# Designing a minibinder for the antitoxin HicB

Target, antitoxin HicB from Kineosporia: MTSVDVTVEVSAQREGKWWVLRMADGVTQAKSLGDVDEMVRDYVSLMRDVPAERVRVDLVSIDPGSGMAVQVEGAKRAQEEAEQAQKVAARAIRDTAKALKQSGLAGLEVARVLGVSPQRVSQLIKKDA

Starting binder, 84 residues: KLSEAEKIELKSQARALFLFVRKLIKGGDDEELIDEVIELTIRVLRLIRKLNAGDDDEEEVAEQIESVFEQVDDYADRFNRRRQ

Folding the sequences together gives this model.
């Protein structure tokens, strides 16, 4: 792990056969997204006279061109929605386990009803003291 | 073998190149010309990395950097003529 002197936010945009890499105070390029860190570090090292290994690259935006930005954003939104749904389901299972216990079921009965291990029931009930 | 002063000067010229390229891209002019200059900037970055590493023949690396600078000067002249 190396110490960091500079962090640079980079936006990559596909243009022809290259990725154009834009920063607040500069522009460079790469043949592939796998080269972004190397190219940006070398560029920033040159422009700011700092060792390249002390530059952290934060690739904050990737535009693949050809009108695909909307489709990519839609796919990312779908993924975020799935993650949020998983969180809601986890909360619902936890709340149900607590309600079953409060209604008088033993932990083993709660586990059988929910189809989870007794150890899992214990974890679900303990979460919010 | 290059002196430290010669290396500093090459890096200063390379910085000027990248500032010029930034102006070309910000200006939004001829995309084919900008594309050609961008390829040259990739070569310069790699050559500067070799120069900093000290593993290669420094005089040969410097000659390759100077060749890139000459090609950029040719593109800059064409760019300026198009704006006239």

The target site combines a helical face, including Glu38, Met39, Asp42, Tyr43, Leu46 and Met47, with strands carrying Trp18, Val27 and Gln29. The binder meets it with helices 1 and 2, and every substitution is in the binder. All structures and binding effects here are computed predictions, not measurements.

## Mutant 1

Problem: In helix 1, Arg15 hydrogen-bonds to the backbone of target Leu46, and Phe18 rests on target Tyr43, Leu46 and Met47. What follows from changing arginine 15 to leucine and phenylalanine 18 to isoleucine?

Solution: The pair is predicted to be neutral, so the start remains the running best. The pose shifts, with Leu15 on target Tyr43 and Met47 and Ile18 on target Thr28 and Tyr43. New contacts may offset lost ones.

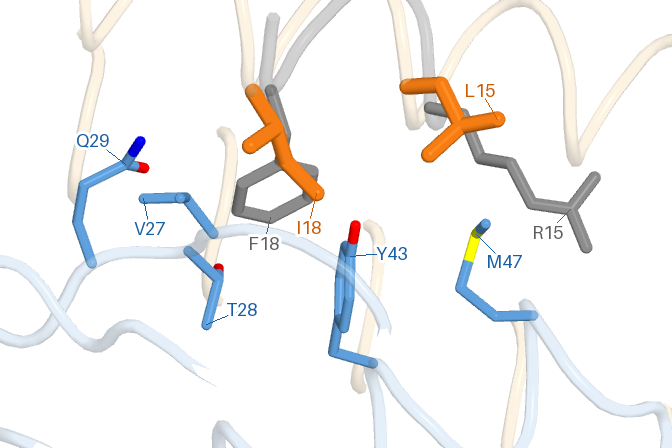
Arginine 15 to leucine and phenylalanine 18 to isoleucine near target Thr28, Tyr43 and Met47, with the old binder overlaid on the new pose (old side chains gray, new orange, target blue). The close-ups each come from a single predicted structure, whose polar contacts are dashed; the text goes by what most predictions agree on, which may be fewer bonds.

## Mutant 2

Problem: Beside Phe18, Leu19 touches target Met47. How do phenylalanine 18 to glutamine and leucine 19 to arginine fare?

Solution: Predicted binding is stronger, and this becomes the running best. Gln18 keeps target Tyr43 and Met47, Arg19 only grazes Met47, and binder Arg46 no longer crowds the positive target Lys31. That relief may help, but neither substitution can be credited alone.

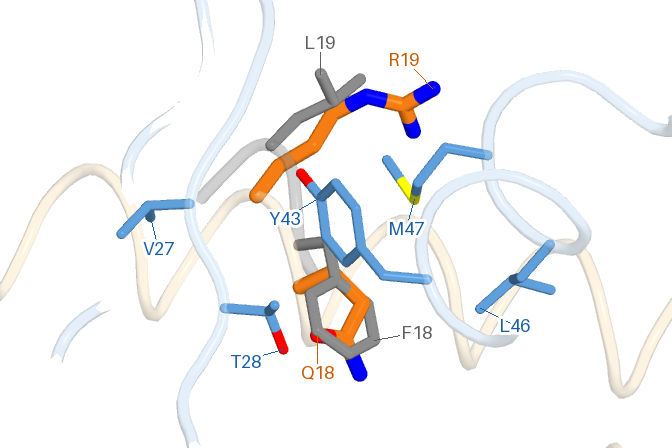
Phenylalanine 18 to glutamine and leucine 19 to arginine, near target Tyr43 and Met47.

## Mutant 3

Problem: Ala14 in helix 1 touches target Leu46, while Arg46 in helix 2 skims target Asp35 and Met39. What about alanine 14 to proline with arginine 46 to methionine?

Solution: The calculation strongly disfavors the pair and finds no reliable pose. Proline lacks the amide hydrogen that helices use, so it may distort helix 1, though Met46 could contribute.

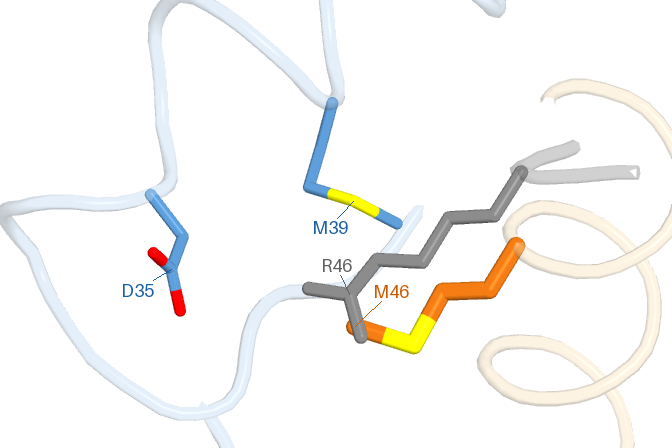
Arginine 46 to methionine, near target Asp35 and Met39.

## Mutant 4

Problem: Arg15 contacts target Leu46 and Met47, and Ile48 in helix 2 grazes that leucine. What do arginine 15 to histidine and isoleucine 48 to valine do?

Solution: The mutant comes out far behind in the prediction. Val48 settles against target Leu46, but His15 keeps only target Met47. Losing the backbone hydrogen bond may matter, although mutant 1 tolerates that in a shifted pose.

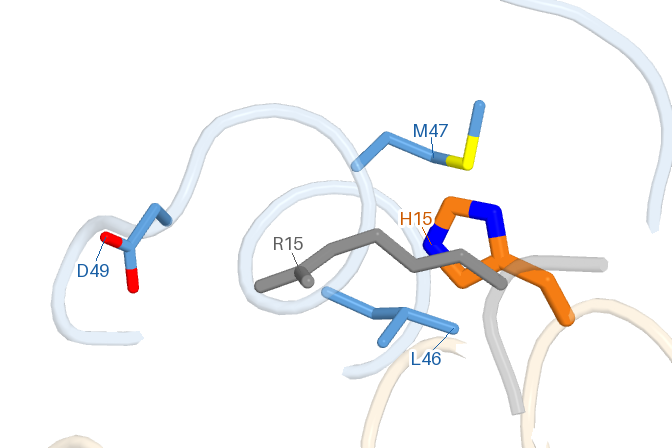
Arginine 15 to histidine, near target Leu46 and Met47.

## Mutant 5

Problem: Leu45 in helix 2 nestles among target Met39, Asp42, Tyr43 and Leu46. What is the effect of leucine 45 to tryptophan?

Solution: It is predicted to impair binding. Trp45 retains target Asp42 and Leu46 but loses Met39 and Tyr43, suggesting that its rigid rings fit this hollow poorly.

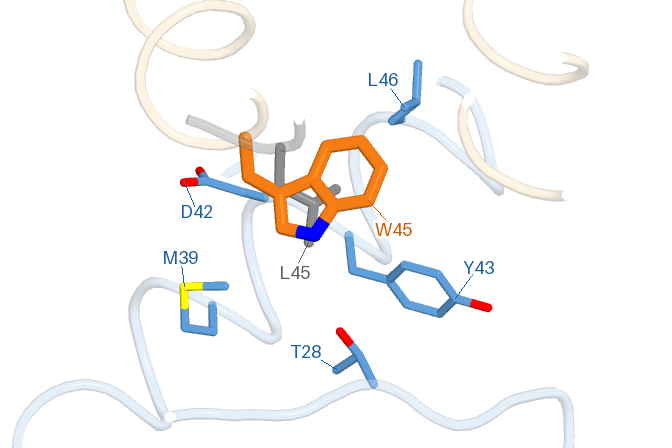
Leucine 45 to tryptophan, near target Met39, Asp42, Tyr43 and Leu46.

## Mutant 6

Problem: Arg49 in helix 2 forms salt bridges with target Glu38 and Asp42. How does arginine 49 to valine compare?

Solution: Predicted binding is weaker. Val49 touches target Asp42 but cannot pair with its charge, and a new bridge from binder Lys7 to target Asp49 apparently does not compensate.

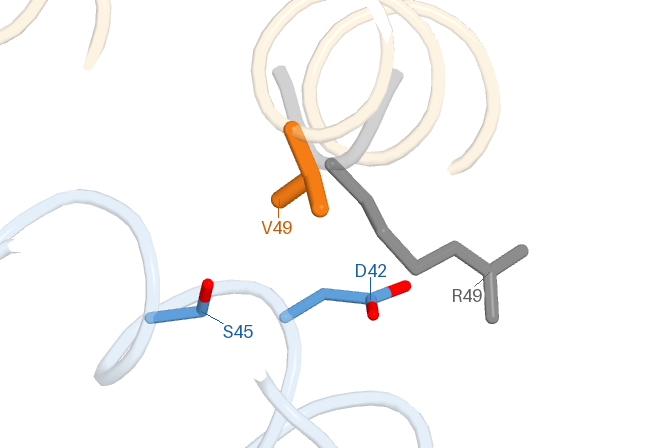
Arginine 49 to valine near target Asp42 and Ser45, with the old binder overlaid on the new pose.

## Mutant 7

Problem: Arg46 only brushes target Asp35 and Met39. What happens with arginine 46 to alanine?

Solution: It is predicted to be deleterious. Ala46 has marginal contact with target Asp42. The contacts explain little, but a positive charge may help near this acidic helix.

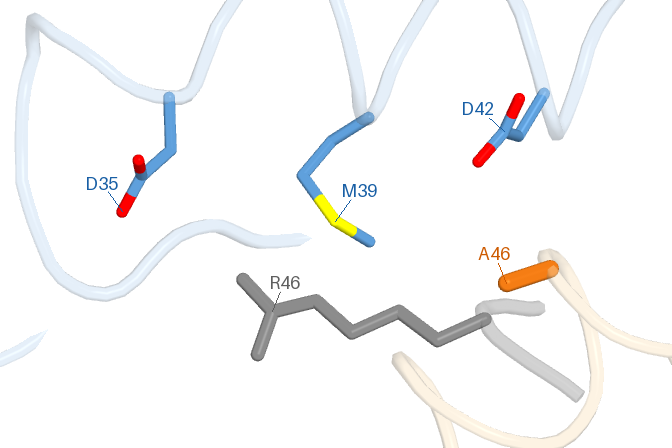
Arginine 46 to alanine, near target Asp35, Met39 and Asp42.

## Mutant 8

Problem: Arg15 lies on target Leu46 and Met47, and Ile42 in helix 2 on target Trp18 and Met39. How do arginine 15 to methionine and isoleucine 42 to methionine fare?

Solution: Predicted binding is much weaker, and the binder's placement becomes uncertain. A lost hydrogen bond at 15 or a longer side chain at 42 could be responsible.

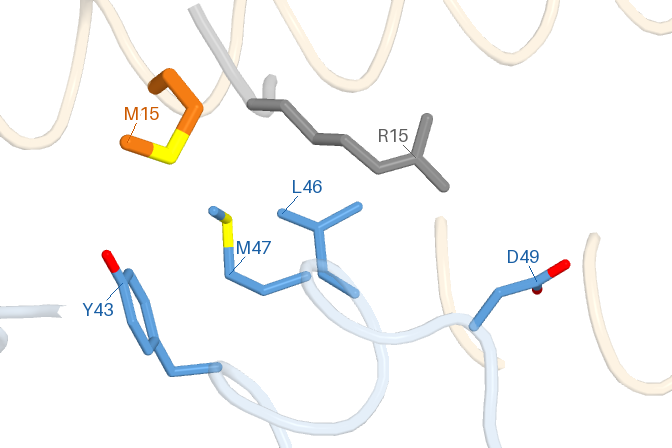
Arginine 15 to methionine, near target Leu46 and Met47.

## Mutant 9

Problem: Gln18 touches target Tyr43 and Met47, while Arg49 pairs with target Glu38 and Asp42. What comes of glutamine 18 to methionine with arginine 49 to asparagine?

Solution: The pair is strongly disfavored by the calculation. Met18 adds target Leu46, but Asn49 scarcely reaches target Asp42. Given mutant 6, the missing salt bridges are a likely cause.

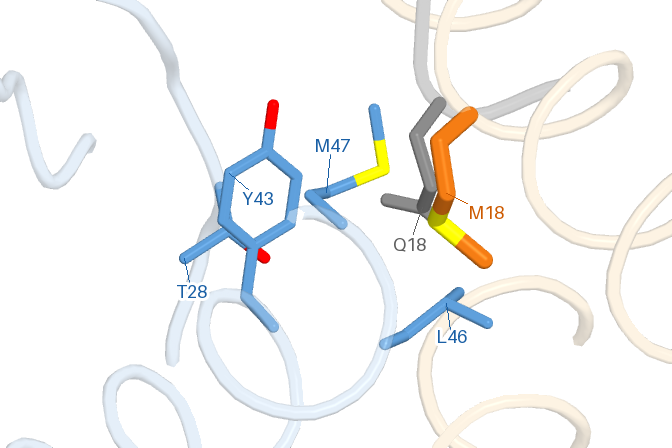
Glutamine 18 to methionine, near target Tyr43, Leu46 and Met47.

## Mutant 10

Problem: Leu45 sits against the target helix, and Arg46 skims it. What about leucine 45 to isoleucine and arginine 46 to threonine?

Solution: They are predicted to impair binding severely, leaving no trustworthy pose. Adjacent beta-branched residues may destabilize helix 2, and the charge at 46 is also gone.

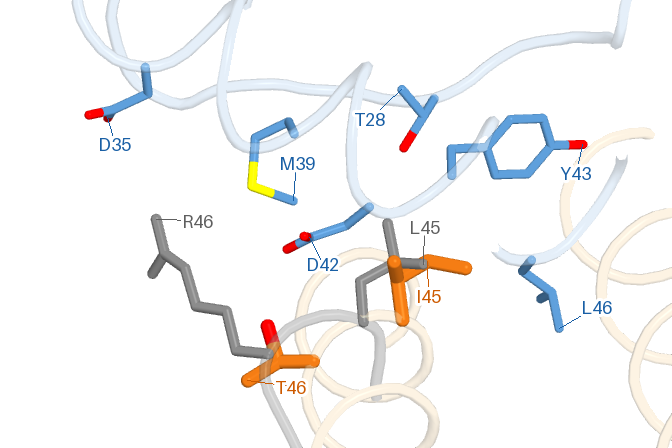
Leucine 45 to isoleucine and arginine 46 to threonine, near target Asp35, Met39, Tyr43 and Leu46.

## Mutant 11

Problem: Arg49 faces target Glu38 and Asp42. What does arginine 49 to tyrosine do?

Solution: It comes out far behind in the prediction, without a dependable pose. Like valine and asparagine, tyrosine offers these acids no positive charge, and its bulk may add to the cost.

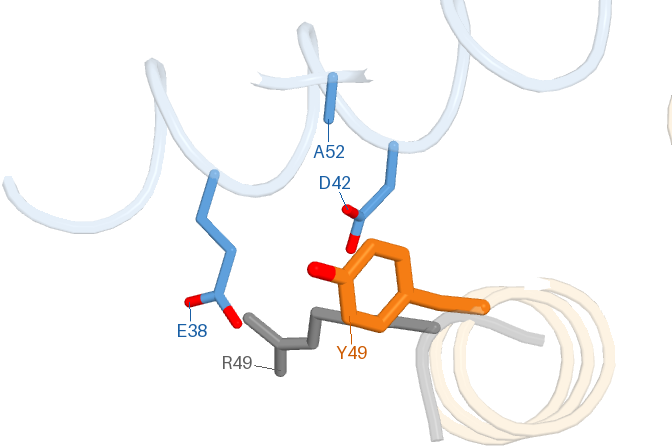
Arginine 49 to tyrosine, near target Glu38 and Asp42.

## Mutant 12

Problem: Lys11 in helix 1 leans on target Leu46, and Arg46 lies near target Asp35. How do lysine 11 to leucine and arginine 46 to glutamate compare?

Solution: The pair is predicted to be highly deleterious, and no convincing complex emerges. Glu46 may repel the target's acids, but its effect cannot be separated from that of Leu11.

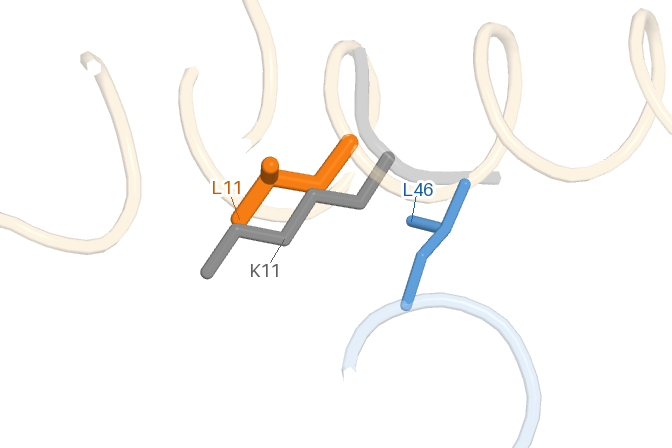
Lysine 11 to leucine near target Leu46, with the mutant overlaid on the earlier pose.

## Mutant 13

Problem: Ala14 touches only target Leu46. What is the effect of alanine 14 to threonine?

Solution: It is predicted to improve binding and joins the running best. Thr14 reaches target Tyr43, Leu46 and Met47, while binder Gln18 leaves Tyr43. The slightly larger side chain probably fills space that alanine leaves empty.

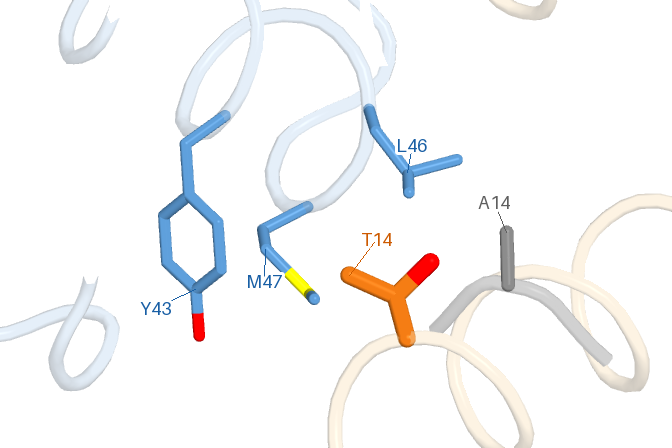
Alanine 14 to threonine, near target Tyr43, Leu46 and Met47.

## Mutant 14

Problem: Binder Arg22 in helix 1 pairs with target Glu15 and touches target Val20, close to the target's own Arg22. Binder Glu31 in helix 2 rests on target Lys17 and Trp18. What follows from arginine 22 to valine and glutamate 31 to arginine?

Solution: Predicted binding is far weaker. Val22 touches target Val27 but loses the salt bridge, and Arg31 hardly meets target Lys17 or Trp18, perhaps repelled by the lysine. Either could be costly.

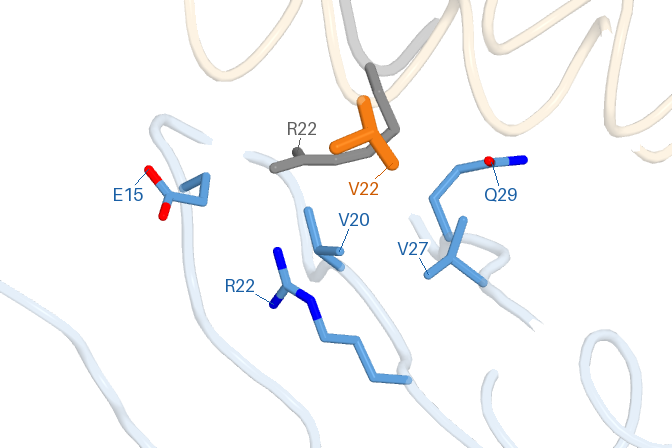
Arginine 22 to valine, near target Glu15, Val20, Arg22 and Val27.

## Mutant 15

Problem: Ile38 in helix 2 lies against target Trp18 and Lys31. What does isoleucine 38 to valine do?

Solution: It is predicted to be neutral and is not kept. Val38 holds the same partners, so the extra carbon seems dispensable.

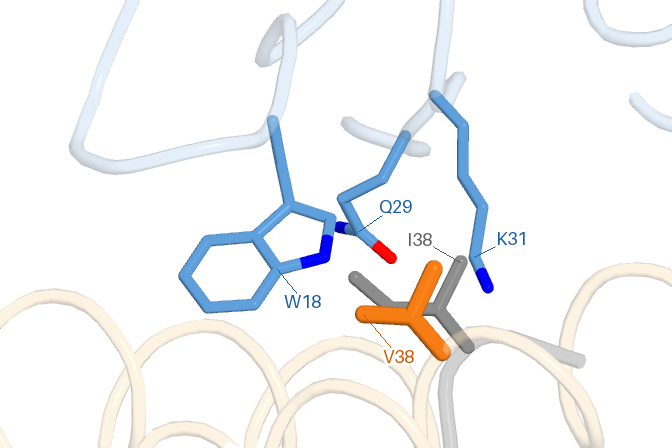
Isoleucine 38 to valine, near target Trp18 and Lys31.

## Mutant 16

Problem: Glu31 contacts target Lys17 and Trp18, and Ile42 target Met39. How do glutamate 31 to threonine and isoleucine 42 to valine fare?

Solution: The calculation favors the pair, and both enter the running best. Each keeps its partners, while binder Gln18 gains a hydrogen bond to the backbone of target Val27 and binder Ile25 gains target Val20 and Gln29. Smaller side chains may let helix 1 settle against the strands, though their separate roles are unknown.

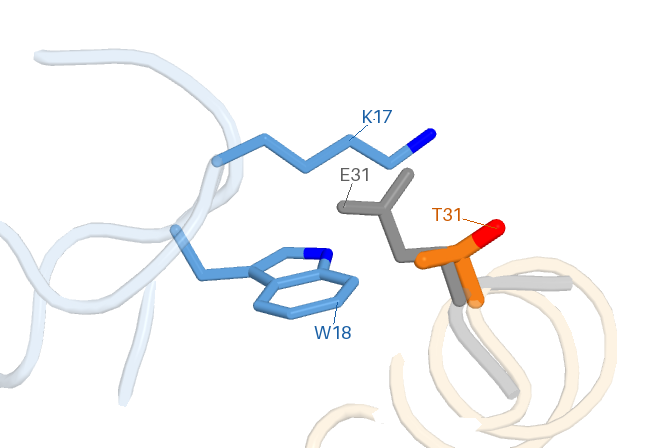
Glutamate 31 to threonine, near target Lys17 and Trp18.

## Mutant 17

Problem: Binder Arg22 sits between target Glu15 and target Arg22. What happens with arginine 22 to glutamate?

Solution: It is predicted to be strongly deleterious. Glu22 bridges to target Arg22 but abandons target Glu15 and Val20, and the new contacts of binder Gln18 and Ile25 disappear. Arginine's reach and charge seem to position helix 1 better.

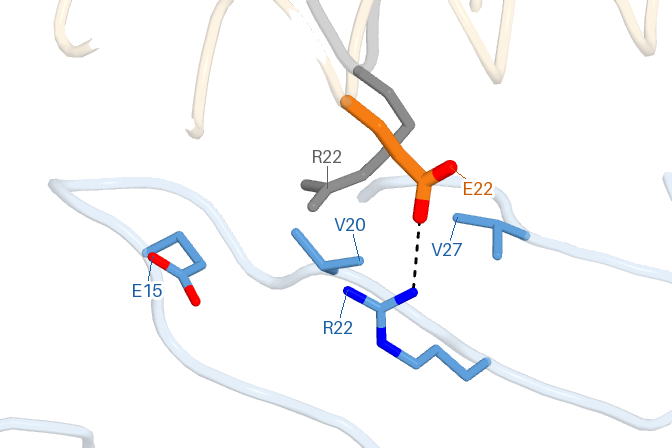
Arginine 22 to glutamate, near target Glu15, Val20 and Arg22.

## Mutant 18

Problem: Asp35 in helix 2 forms a salt bridge with target Lys17 and a hydrogen bond with target Trp18, while Val42 touches target Met39. What about aspartate 35 to serine with valine 42 to isoleucine?

Solution: The mutant falls far behind in the prediction. Ser35 loses both polar bonds, a plausible cause. Ile42 keeps target Met39, but its added bulk may contribute.

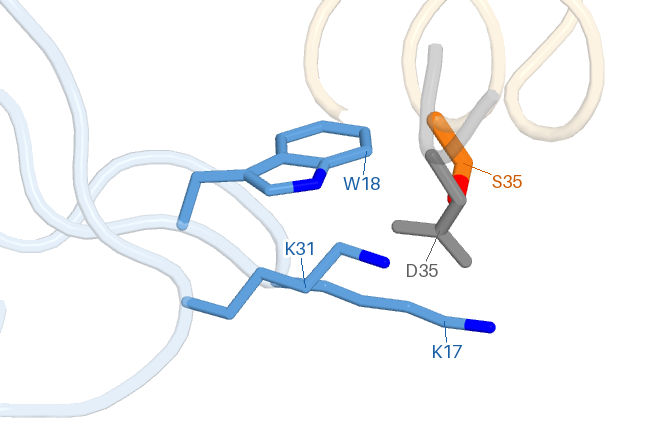
Aspartate 35 to serine, near target Lys17, Trp18 and Lys31.

## Mutant 19

Problem: Binder Arg22 pairs with target Glu15, whereas Ala76 in helix 3 has no lasting target contact. How does arginine 22 to glutamate fare alongside alanine 76 to lysine?

Solution: Predicted binding is much weaker. Glu22 again switches to target Arg22, and Lys76 stays clear of the interface. Mutant 17 suggests that the glutamate suffices to explain the drop.

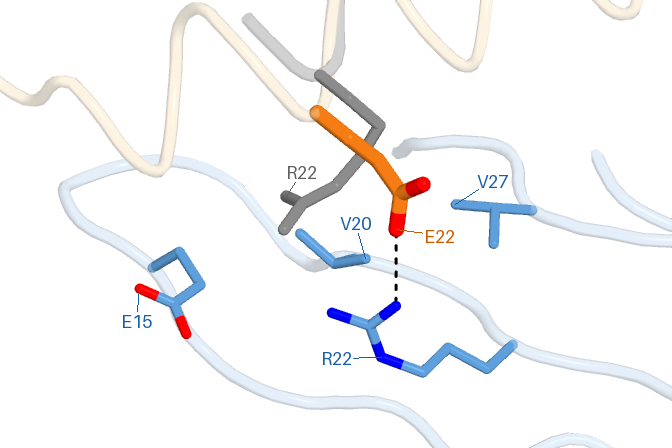
Arginine 22 to glutamate, near target Glu15, Arg22 and Val27.

## What the target wants

The overall best is mutant 16, carrying Thr14, Gln18, Arg19, Thr31 and Val42. It comes out far ahead of the start in the prediction, with a confidently modelled interface.

Final binder: KLSEAEKIELKSQTRALQRFVRKLIKGGDDTELIDEVIELTVRVLRLIRKLNAGDDDEEEVAEQIESVFEQVDDYADRFNRRRQ

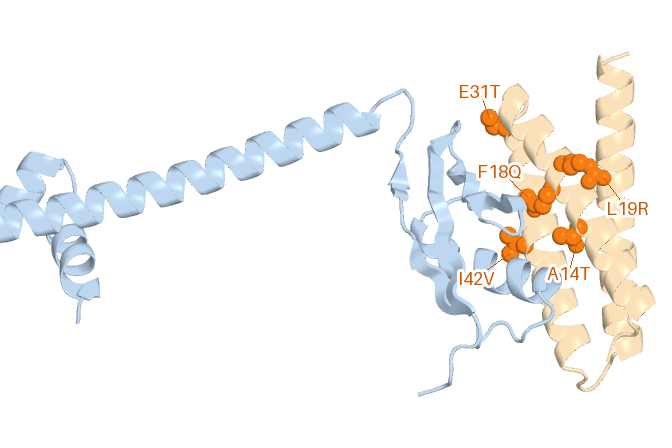
The final complex, with the target pale blue, the binder pale orange and side chains that differ from the start as orange spheres.

Against the target's Tyr43, Leu46 and Met47, the predictions favor threonine over alanine at binder position 14 and leucine over tryptophan at 45. Along the strands, binder Gln18 hydrogen-bonds to target Val27, Thr28 and Gln29, while binder Ile25 and Ile38 cover target Trp18. Valine serves about equally at 38, and compact residues at 31 and 42 are favored together.

Around this packing, the predictions favor long positive side chains: binder Arg22 for target Glu15, and binder Arg46 and Arg49, which finally pair with target Glu38 and Asp42 respectively. Removing or reversing these charges is consistently disfavored. On the less direct evidence of paired substitutions, the predictions also favor keeping binder Asp35 beside target Lys17, retaining binder Arg15, and avoiding proline at 14.